The target was the insecticide toxin TcdB middle/N-terminal domain-containing protein from Acidovorax.

Target sequence: MAAAEGDLNGDGVPDRAMLLMGRKGEAPQEERLFVLTGRADGSYQVLSTSGEFCHPSKFYNLEIKNNSLFVQAVYYADAARFSGFTLQFRYNAKIKDLEHIGEQQDDEDYSSNASYRVSLNYLTNAAIHSRRVGKKYKEVRGRITDAPGVLPLNGFVCEGYGMTSSTVYLDESFKVHKKGGTPP

Starting minibinder: DELVKSLGIDEADVRKIIRAEDDDGNTINFVIYVKDGELYAAYVVTTPSGKRTRETYEASESWLRN

Modelled complex:
Amino acid sequence: MAAAEGDLNGDGVPDRAMLLMGRKGEAPQEERLFVLTGRADGSYQVLSTSGEFCHPSKFYNLEIKNNSLFVQAVYYADAARFSGFTLQFRYNAKIKDLEHIGEQQDDEDYSSNASYRVSLNYLTNAAIHSRRVGKKYKEVRGRITDAPGVLPLNGFVCEGYGMTSSTVYLDESFKVHKKGGTPP
Amino acid sequence: DELVKSLGIDEADVRKIIRAEDDDGNTINFVIYVKDGELYAAYVVTTPSGKRTRETYEASESWLRN
């Protein structure tokens, strides 16, 4: 379904990430992410194998850069709206795996020229909410209220198409609400 | 050759094979092939004792470029 190549562990040999997708028309469709580290002879070592992965309605895109694997998923997209997210996994030599270190969630309403973004940093527990409506823009910083510990990619199950809870939410009138919230 | 034949896949239909090993000594093969005009990936695990399992997934042209 989707693949990427790049140097995840810093050894100068290209590594490979591959997202396998269940066969069309068969239910349940199961997606699974495989990450392979490259060897000098052109063969690979399995670094990580995810559990059942997110089920976006459109497609995935994978990218490897700066020792991180980015998994972009489109949840919903048409002429009027877009909803999607990006997961970031970074190589962690102490666990000999990729670690889920961040997430970004994006929602767009093209008819009102509006957008809402949540950027989550699991290493610092920071949650940044931003909203744009036309030329108006506001960004608010909060915290992740149910922050996980170290989350390796091996066995990782993508449950959260929705928001991870945070201490803030920025509404359509640019008013800040505290004690968590759900983007519109 | 023997792997491809054991999967019931015509060698002429194979487009790429990606080979890996895991920490348990298993050999992993991703066999990308065409069947009835569609692209698939067979995920094949072979244990050190020779036991083999297969799961088949959809593939795309992006799998062939790298």

The structures and binding effects described here, however plausible, were computed and not measured.

The first design applied p.Lys35Glu + p.Asn66Arg to the starting binder. Lys35 had no lasting target contact, while the backbone of Asn66, at the binder's C-terminus, hydrogen-bonded to target Arg16. Here the swaps raised predicted binding, and the design became the current lead. Glu35 formed a salt bridge with target Arg23. Arg66 formed one with target Glu5 and hydrogen-bonded to target Tyr44, although it lay near the like-charged target Arg16. Better charge pairing probably helped, through either swap or both.

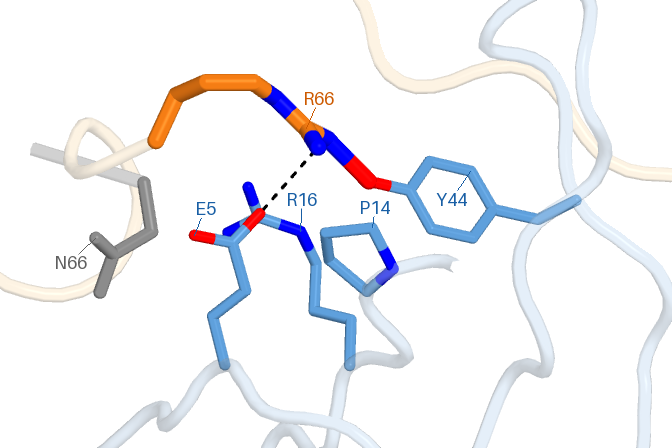
The p.Asn66Arg swap, with the old side chain gray, the new one orange, and target Glu5, Pro14, Arg16 and Tyr44 blue. Here and below, any dashes link polar atoms that lie close in one sampled model; the text counts only contacts that most of the models share.

In the binder's second strand, p.Ile28Glu + p.Phe30Leu replaced an isoleucine that grazed target Val46 and a ring that rested against target Met18, Leu20 and Phe34. The variant looked like a far worse binder than the current lead in the prediction. Glu28 lay against target Val46, and Leu30 reached only target Met18. Reduced coverage of the hydrophobic patch and a charge beside a nonpolar residue were both plausible costs.

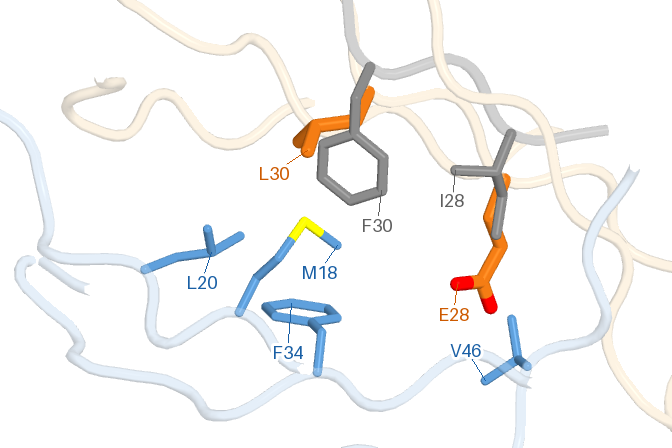
The swaps p.Ile28Glu + p.Phe30Leu beside target Met18, Leu20, Phe34 and Val46.

Next came p.Glu21Thr + p.Thr56Glu. Glu21, in the first strand, had a salt bridge to target Arg39 and backbone bonds to target Tyr44, Gln45 and Val46. Thr56, in the fourth, lay against target Arg23 and paired with its backbone. When binding was computed, the swaps helped, and this design became the current lead. Thr21 kept the backbone bonds and traded the salt bridge for hydrogen bonds to target Arg39 and Gln45. Glu56 added contact with target Glu26 and a salt bridge to target Arg23, which binder Tyr33 now also engaged. Fuller coordination of that arginine may have contributed.

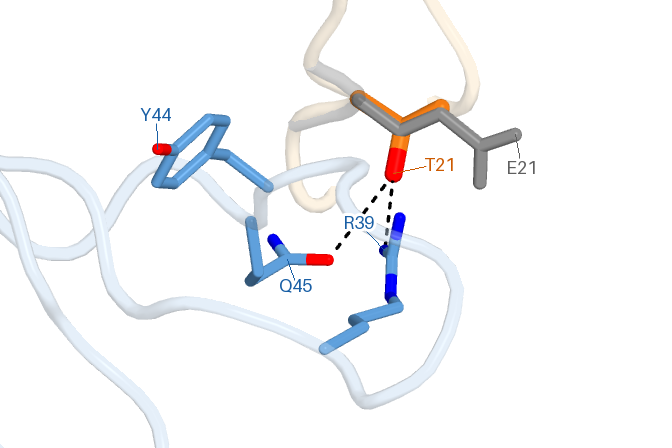
The p.Glu21Thr swap with target Arg39, Tyr44 and Gln45.

The design p.Glu56Thr + p.Ser62Ala changed the glutamate paired with target Arg23 and a loop serine bonded to the backbone of target Ala3. Here the swaps lowered modelled binding. Thr56 retained the backbone pairing but lost the salt bridge and the contact with target Glu26, while Ala62 only brushed target Ala3 and Arg16. The missing charge was a likely cause, though it was not tested alone.

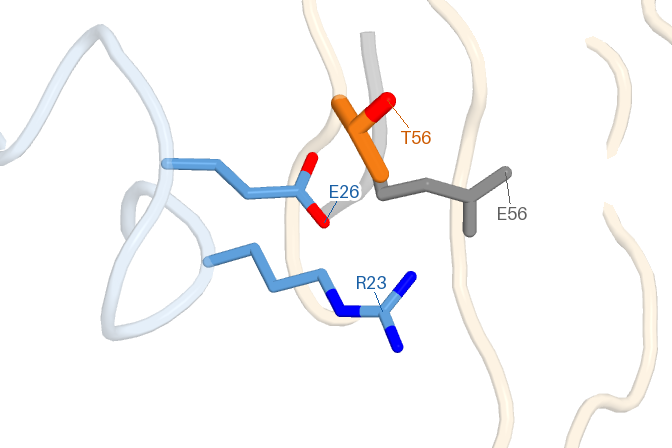
The p.Glu56Thr swap near target Arg23 and Glu26.

With p.Tyr40Gly + p.Glu56Tyr, both swaps involved neighbors of target Arg23: a third-strand ring lying against it and the glutamate bridging to it. The variant was predicted to be a much poorer binder than the current lead. Gly40 and Tyr56 each made only glancing contact with the arginine. Removing a supporting ring and a complementary charge together probably left this target loop poorly held.

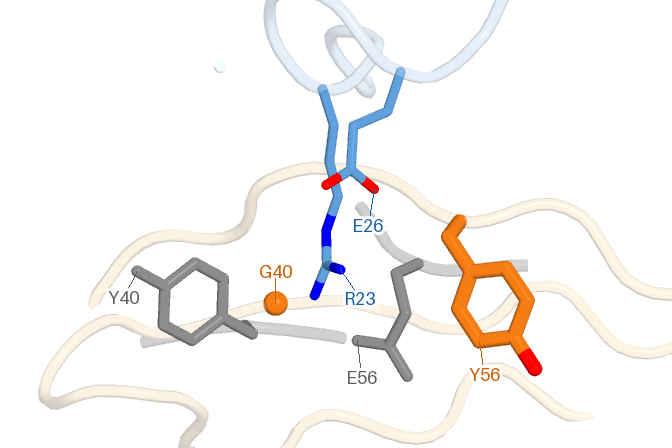
The swaps p.Tyr40Gly + p.Glu56Tyr with target Arg23 and Glu26.

The pair p.Phe30Val + p.Ser60Met altered the ring covering target Met18, Leu20 and Phe34, and a loop serine bonded to the backbone of target Met1. Binding was modelled, and the pair hurt it. Val30 had no stable target contact, and Met60 leaned on target Met1 without the hydrogen bond. Like leucine, valine was presumably too small to span the patch.

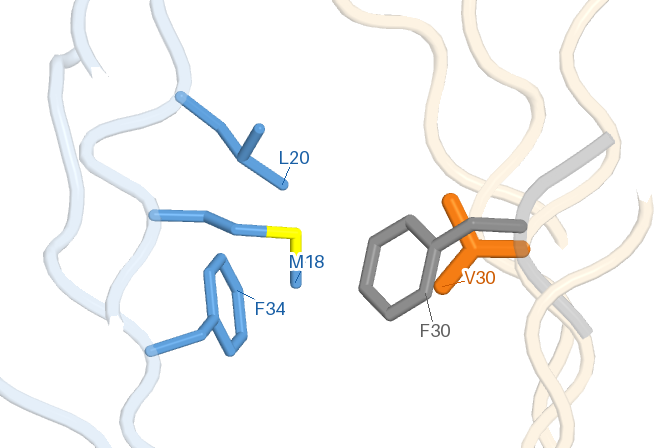
The p.Phe30Val swap facing target Met18, Leu20 and Phe34.

In p.Tyr43Val + p.Glu56Asp, the third-strand tyrosine had rested on target Phe34, and the glutamate on target Arg23 and Glu26. Here predicted binding fell sharply. Val43 merely grazed target Leu20. Asp56 still touched target Arg23, but without the salt bridge or backbone bond. Both replacements may have lacked reach, since aspartate carries glutamate's charge on a side chain one carbon shorter.

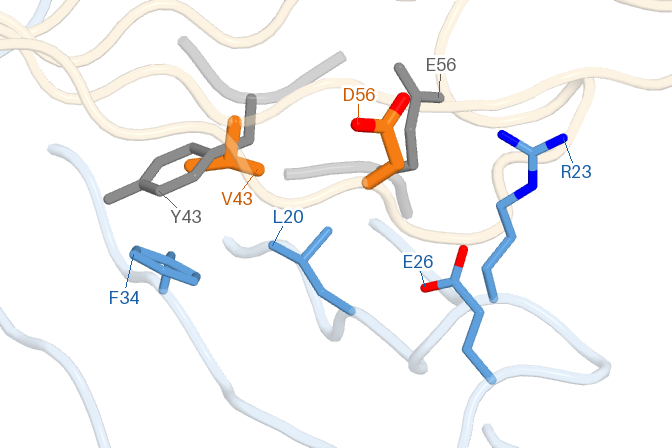
The swaps p.Tyr43Val + p.Glu56Asp among target Leu20, Arg23, Glu26 and Phe34.

The swaps p.Ile18Val + p.Glu35Lys changed a first-strand residue lying against target Arg16 and Tyr44, and a salt-bridge partner of target Arg23. In the model, this variant looked far weaker than the current lead. Val18 retained only target Tyr44, and Lys35 found no steady partner. Target Arg23 also lost its hydrogen bonds to binder Tyr33 and the backbone of binder Glu56. Thinner packing and the charge reversal could each have contributed.

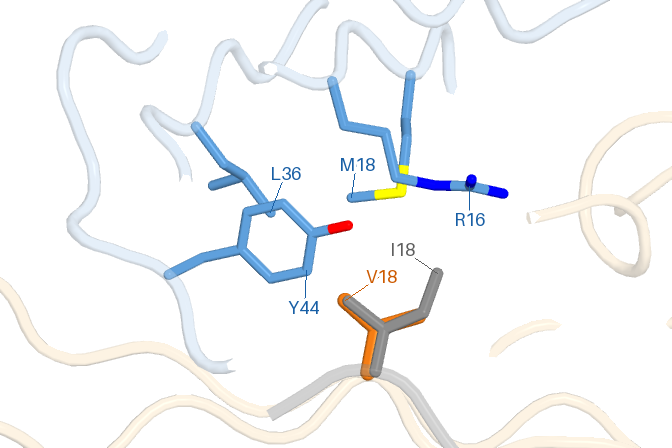
The p.Ile18Val swap with target Arg16, Met18, Leu36 and Tyr44.

The design p.Glu56Ser + p.Ala59Leu replaced the glutamate bridging to target Arg23 and a loop alanine that skimmed target Met1. When binding was computed, the swaps hurt it greatly. The binder shifted, with Leu59 against target Met21 and Ser56 making no lasting contact. Either the lost anchor or the added bulk might have driven the movement.

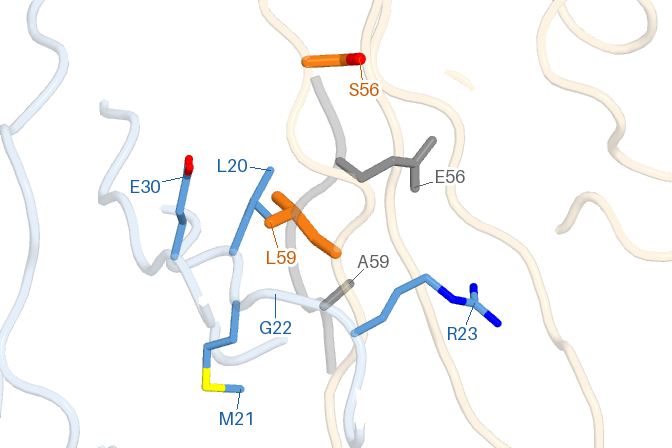
The swaps p.Glu56Ser + p.Ala59Leu near target Leu20, Met21, Gly22, Arg23 and Glu30, with the old binder overlaid on the new pose.

In the fourth strand, p.Tyr57Asn + p.Glu58Thr changed a ring lying across target Leu20, Met21 and Gly22, and a residue paired with the backbone of target Met21. Here expected binding dropped steeply. In a shifted pose, Asn57 touched target Leu20 and bonded to the backbone of target Glu30. Thr58 paired with target Arg23, which binder Glu56 released. Losing the ring may have let the strand slip out of register.

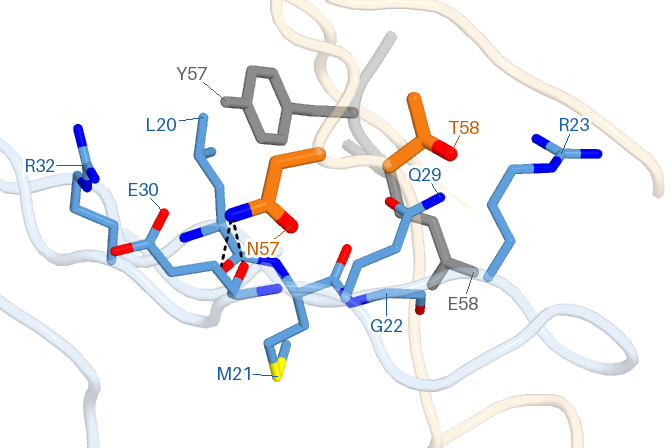
The swaps p.Tyr57Asn + p.Glu58Thr with target Leu20 through Arg23, Gln29, Glu30 and Arg32.

The combination p.Tyr43Lys + p.Ser62Ala revisited the tyrosine on target Phe34 and the serine bonded to target Ala3. The variant looked like a better binder in the prediction and became the current lead. Lys43 still lay against target Phe34, perhaps because its long hydrocarbon stem offered the reach that valine lacked. Ala62 sat against target Ala3 without the hydrogen bond. These contacts did not explain the gain.

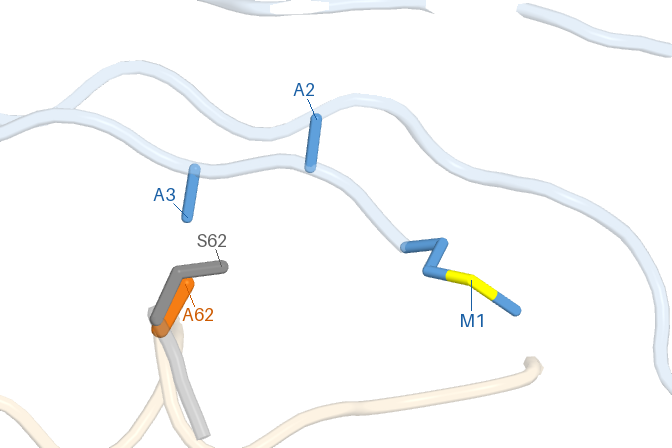
The p.Ser62Ala swap beside target Met1, Ala2 and Ala3.

In p.Tyr40Phe + p.Arg65Ala, the tyrosine had leaned on target Arg23, and the loop arginine had bonded through its backbone to target Arg16. Binding was modelled, and the pair neither helped nor hurt appreciably, so the current lead stayed. Phe40 and Ala65 preserved those contacts, suggesting that the tyrosine hydroxyl and the binder's arginine side chain added little.

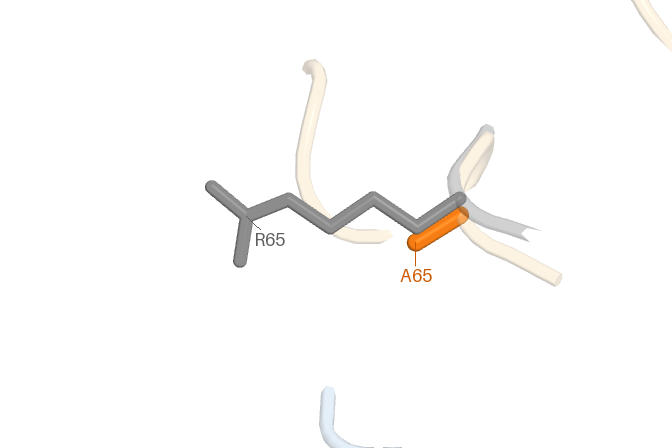
The binder's p.Arg65Ala swap, with no target residue near enough to draw.

The swaps p.Ala20Tyr + p.Glu56Asp changed a small first-strand residue against target Tyr44 and the glutamate touching target Arg23 and Glu26. Here they greatly lowered computed binding. Tyr20 spread across target Phe34, Leu36, Tyr44 and Val46, but binder Lys43 lost target Phe34. Asp56 kept its backbone bond, yet again formed no salt bridge. The shorter acid was a likely liability, and crowding by the new ring could not be excluded.

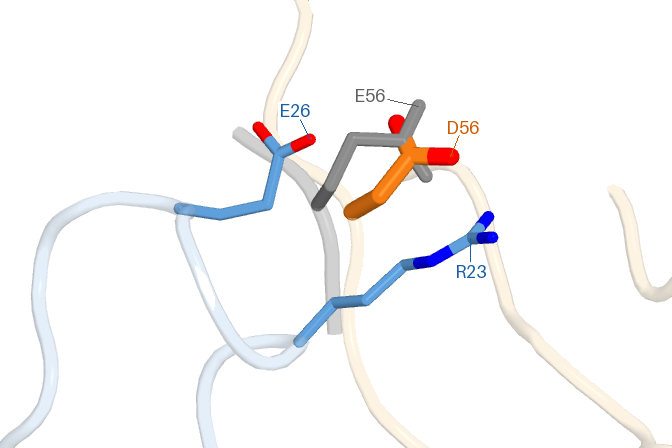
The p.Glu56Asp swap with target Arg23 and Glu26.

Next was p.Tyr57Phe + p.Glu58Val. Tyr57 had covered target Leu20, Met21, Gly22 and Pro28, while Glu58 had touched target Arg23 and paired with target Met21. The variant's predicted binding looked about equal to that of the current lead, which was retained. Phe57 kept all but target Pro28. Val58 preserved the backbone pairing and added packing and a backbone bond to target Met1. A similar ring and intact pairing apparently sufficed.

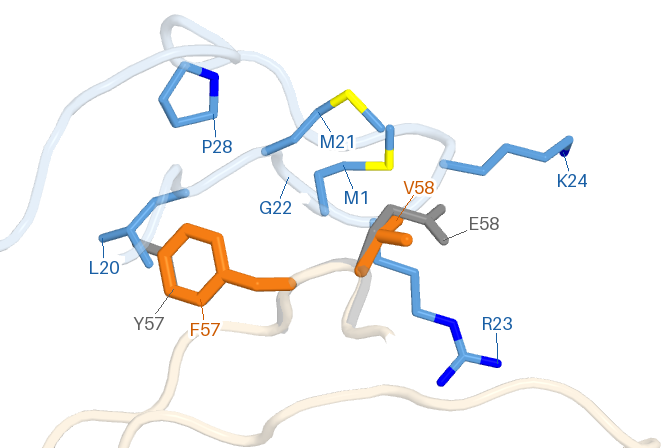
The swaps p.Tyr57Phe + p.Glu58Val with target Met1, Leu20 through Lys24, and Pro28.

The design p.Tyr40Val + p.Tyr57Trp exchanged the ring beside target Arg23 and the ring over target Leu20, Met21, Gly22 and Pro28. When binding was predicted, the swaps hurt it. Val40 still touched target Arg23, and Trp57 traded target Pro28 for Glu30. Binder Tyr33 and the backbone of binder Glu56 lost their bonds to the arginine. A bulkier ring at 57 or less support at 40 may have disturbed that loop.

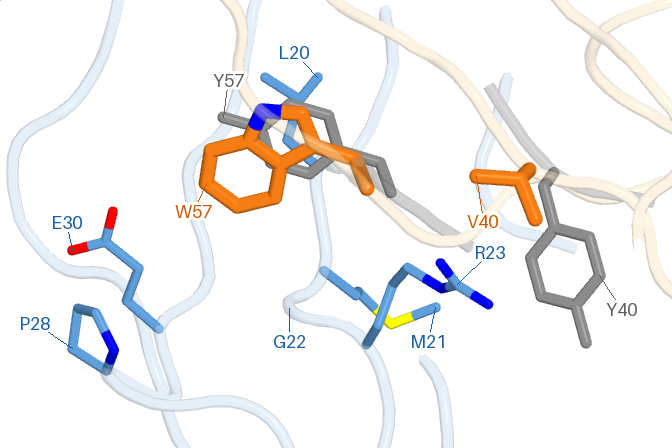
The swaps p.Tyr40Val + p.Tyr57Trp near target Leu20 through Arg23, Pro28 and Glu30.

With p.Arg19Thr + p.Tyr57Gln, the swaps fell on a first-strand residue paired with the backbone of target Tyr44, and again on the ring over target Leu20 and its neighbors. The modelled variant looked like a far worse binder than the current lead. It adopted a different pose, in which Thr19 scarcely reached target Tyr44 and Gln57 had no settled contact. As with asparagine, a polar amide seemed a poor substitute for the ring, though Thr19 may have shared responsibility.

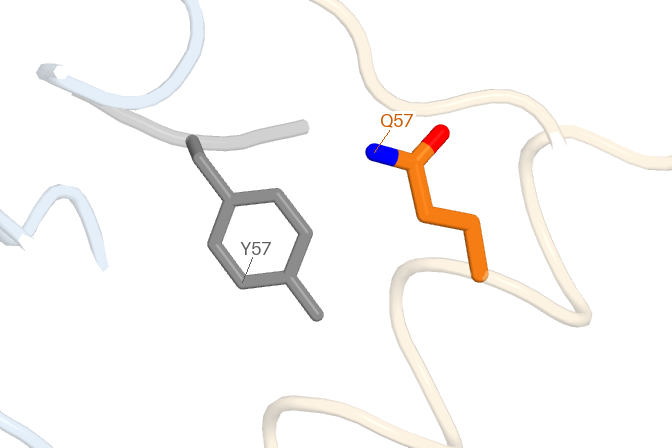
The p.Tyr57Gln swap, with the old binder overlaid on the new pose and no target residue drawn.

The pair p.Arg19Leu + p.Glu58Arg replaced residues whose backbones paired with target Tyr44 and Met21, respectively. Binding was computed and came out essentially unchanged, so neither swap was kept. Both pairings survived, with Leu19 against target Ser43 and Arg58 against target Met1. These positions appeared to work mainly through their backbones.

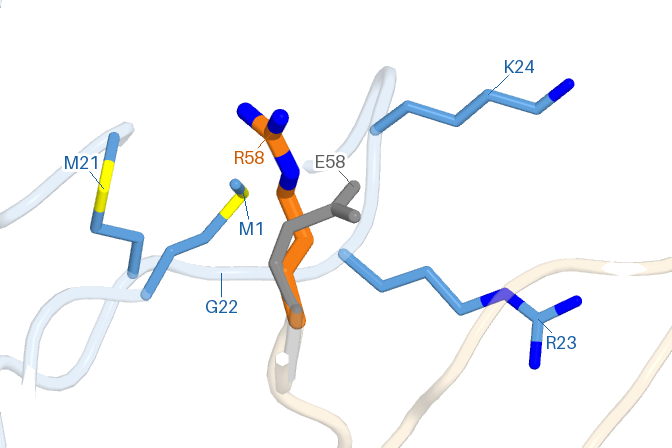
The p.Glu58Arg swap with target Met1 and Met21 through Lys24.

The best design overall carried p.Glu21Thr + p.Lys35Glu + p.Tyr43Lys + p.Thr56Glu + p.Ser62Ala + p.Asn66Arg. It was predicted to bind far better than the start, with a confidently modelled interface.

Its sequence was: DELVKSLGIDEADVRKIIRATDDDGNTINFVIYVEDGELYAAKVVTTPSGKRTREEYEASEAWLRR

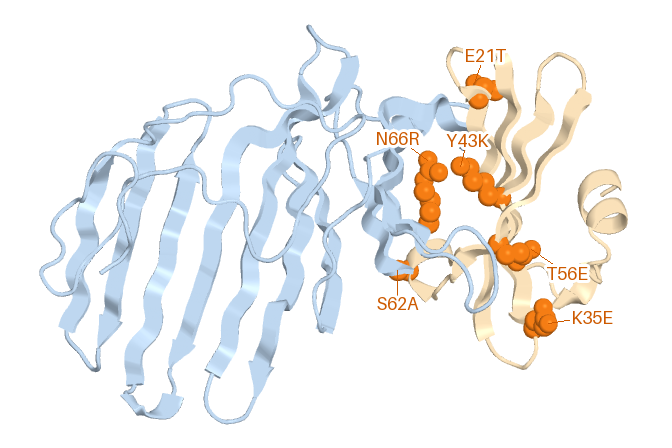
The whole final complex, with the target pale blue, the binder pale orange, and side chains that differ from the start as orange spheres.

Because the swaps came in pairs, preferences at single positions remained inferences. The predictions favored backbone pairing along two stretches: binder positions 19 and 21 with target Tyr44 and Val46, and binder positions 56 and 58 with target Arg23 and Met21. Around target Arg23, they favored glutamates at binder positions 35 and 56, with tyrosine or phenylalanine at 40. For nonpolar packing, they favored binder Phe30 over target Met18, Leu20 and Phe34, along with isoleucine at binder position 18, a long side chain at 43, and tyrosine or phenylalanine at 57. The best design also offered a hydrogen-bonding Thr21 to target Arg39 and Gln45, and a positive Arg66 to target Glu5.

Binder positions 19, 58 and 65 tolerated quite different side chains when their backbone bonds held. The predictions disfavored designs that shrank binder residue 18, 30 or 40, put valine at 43, restored lysine at 35, or replaced Glu56, even with aspartate. They also went against an amide or tryptophan at 57 and, on thinner evidence, an acid at 28 or added bulk at 20, 59 or 60.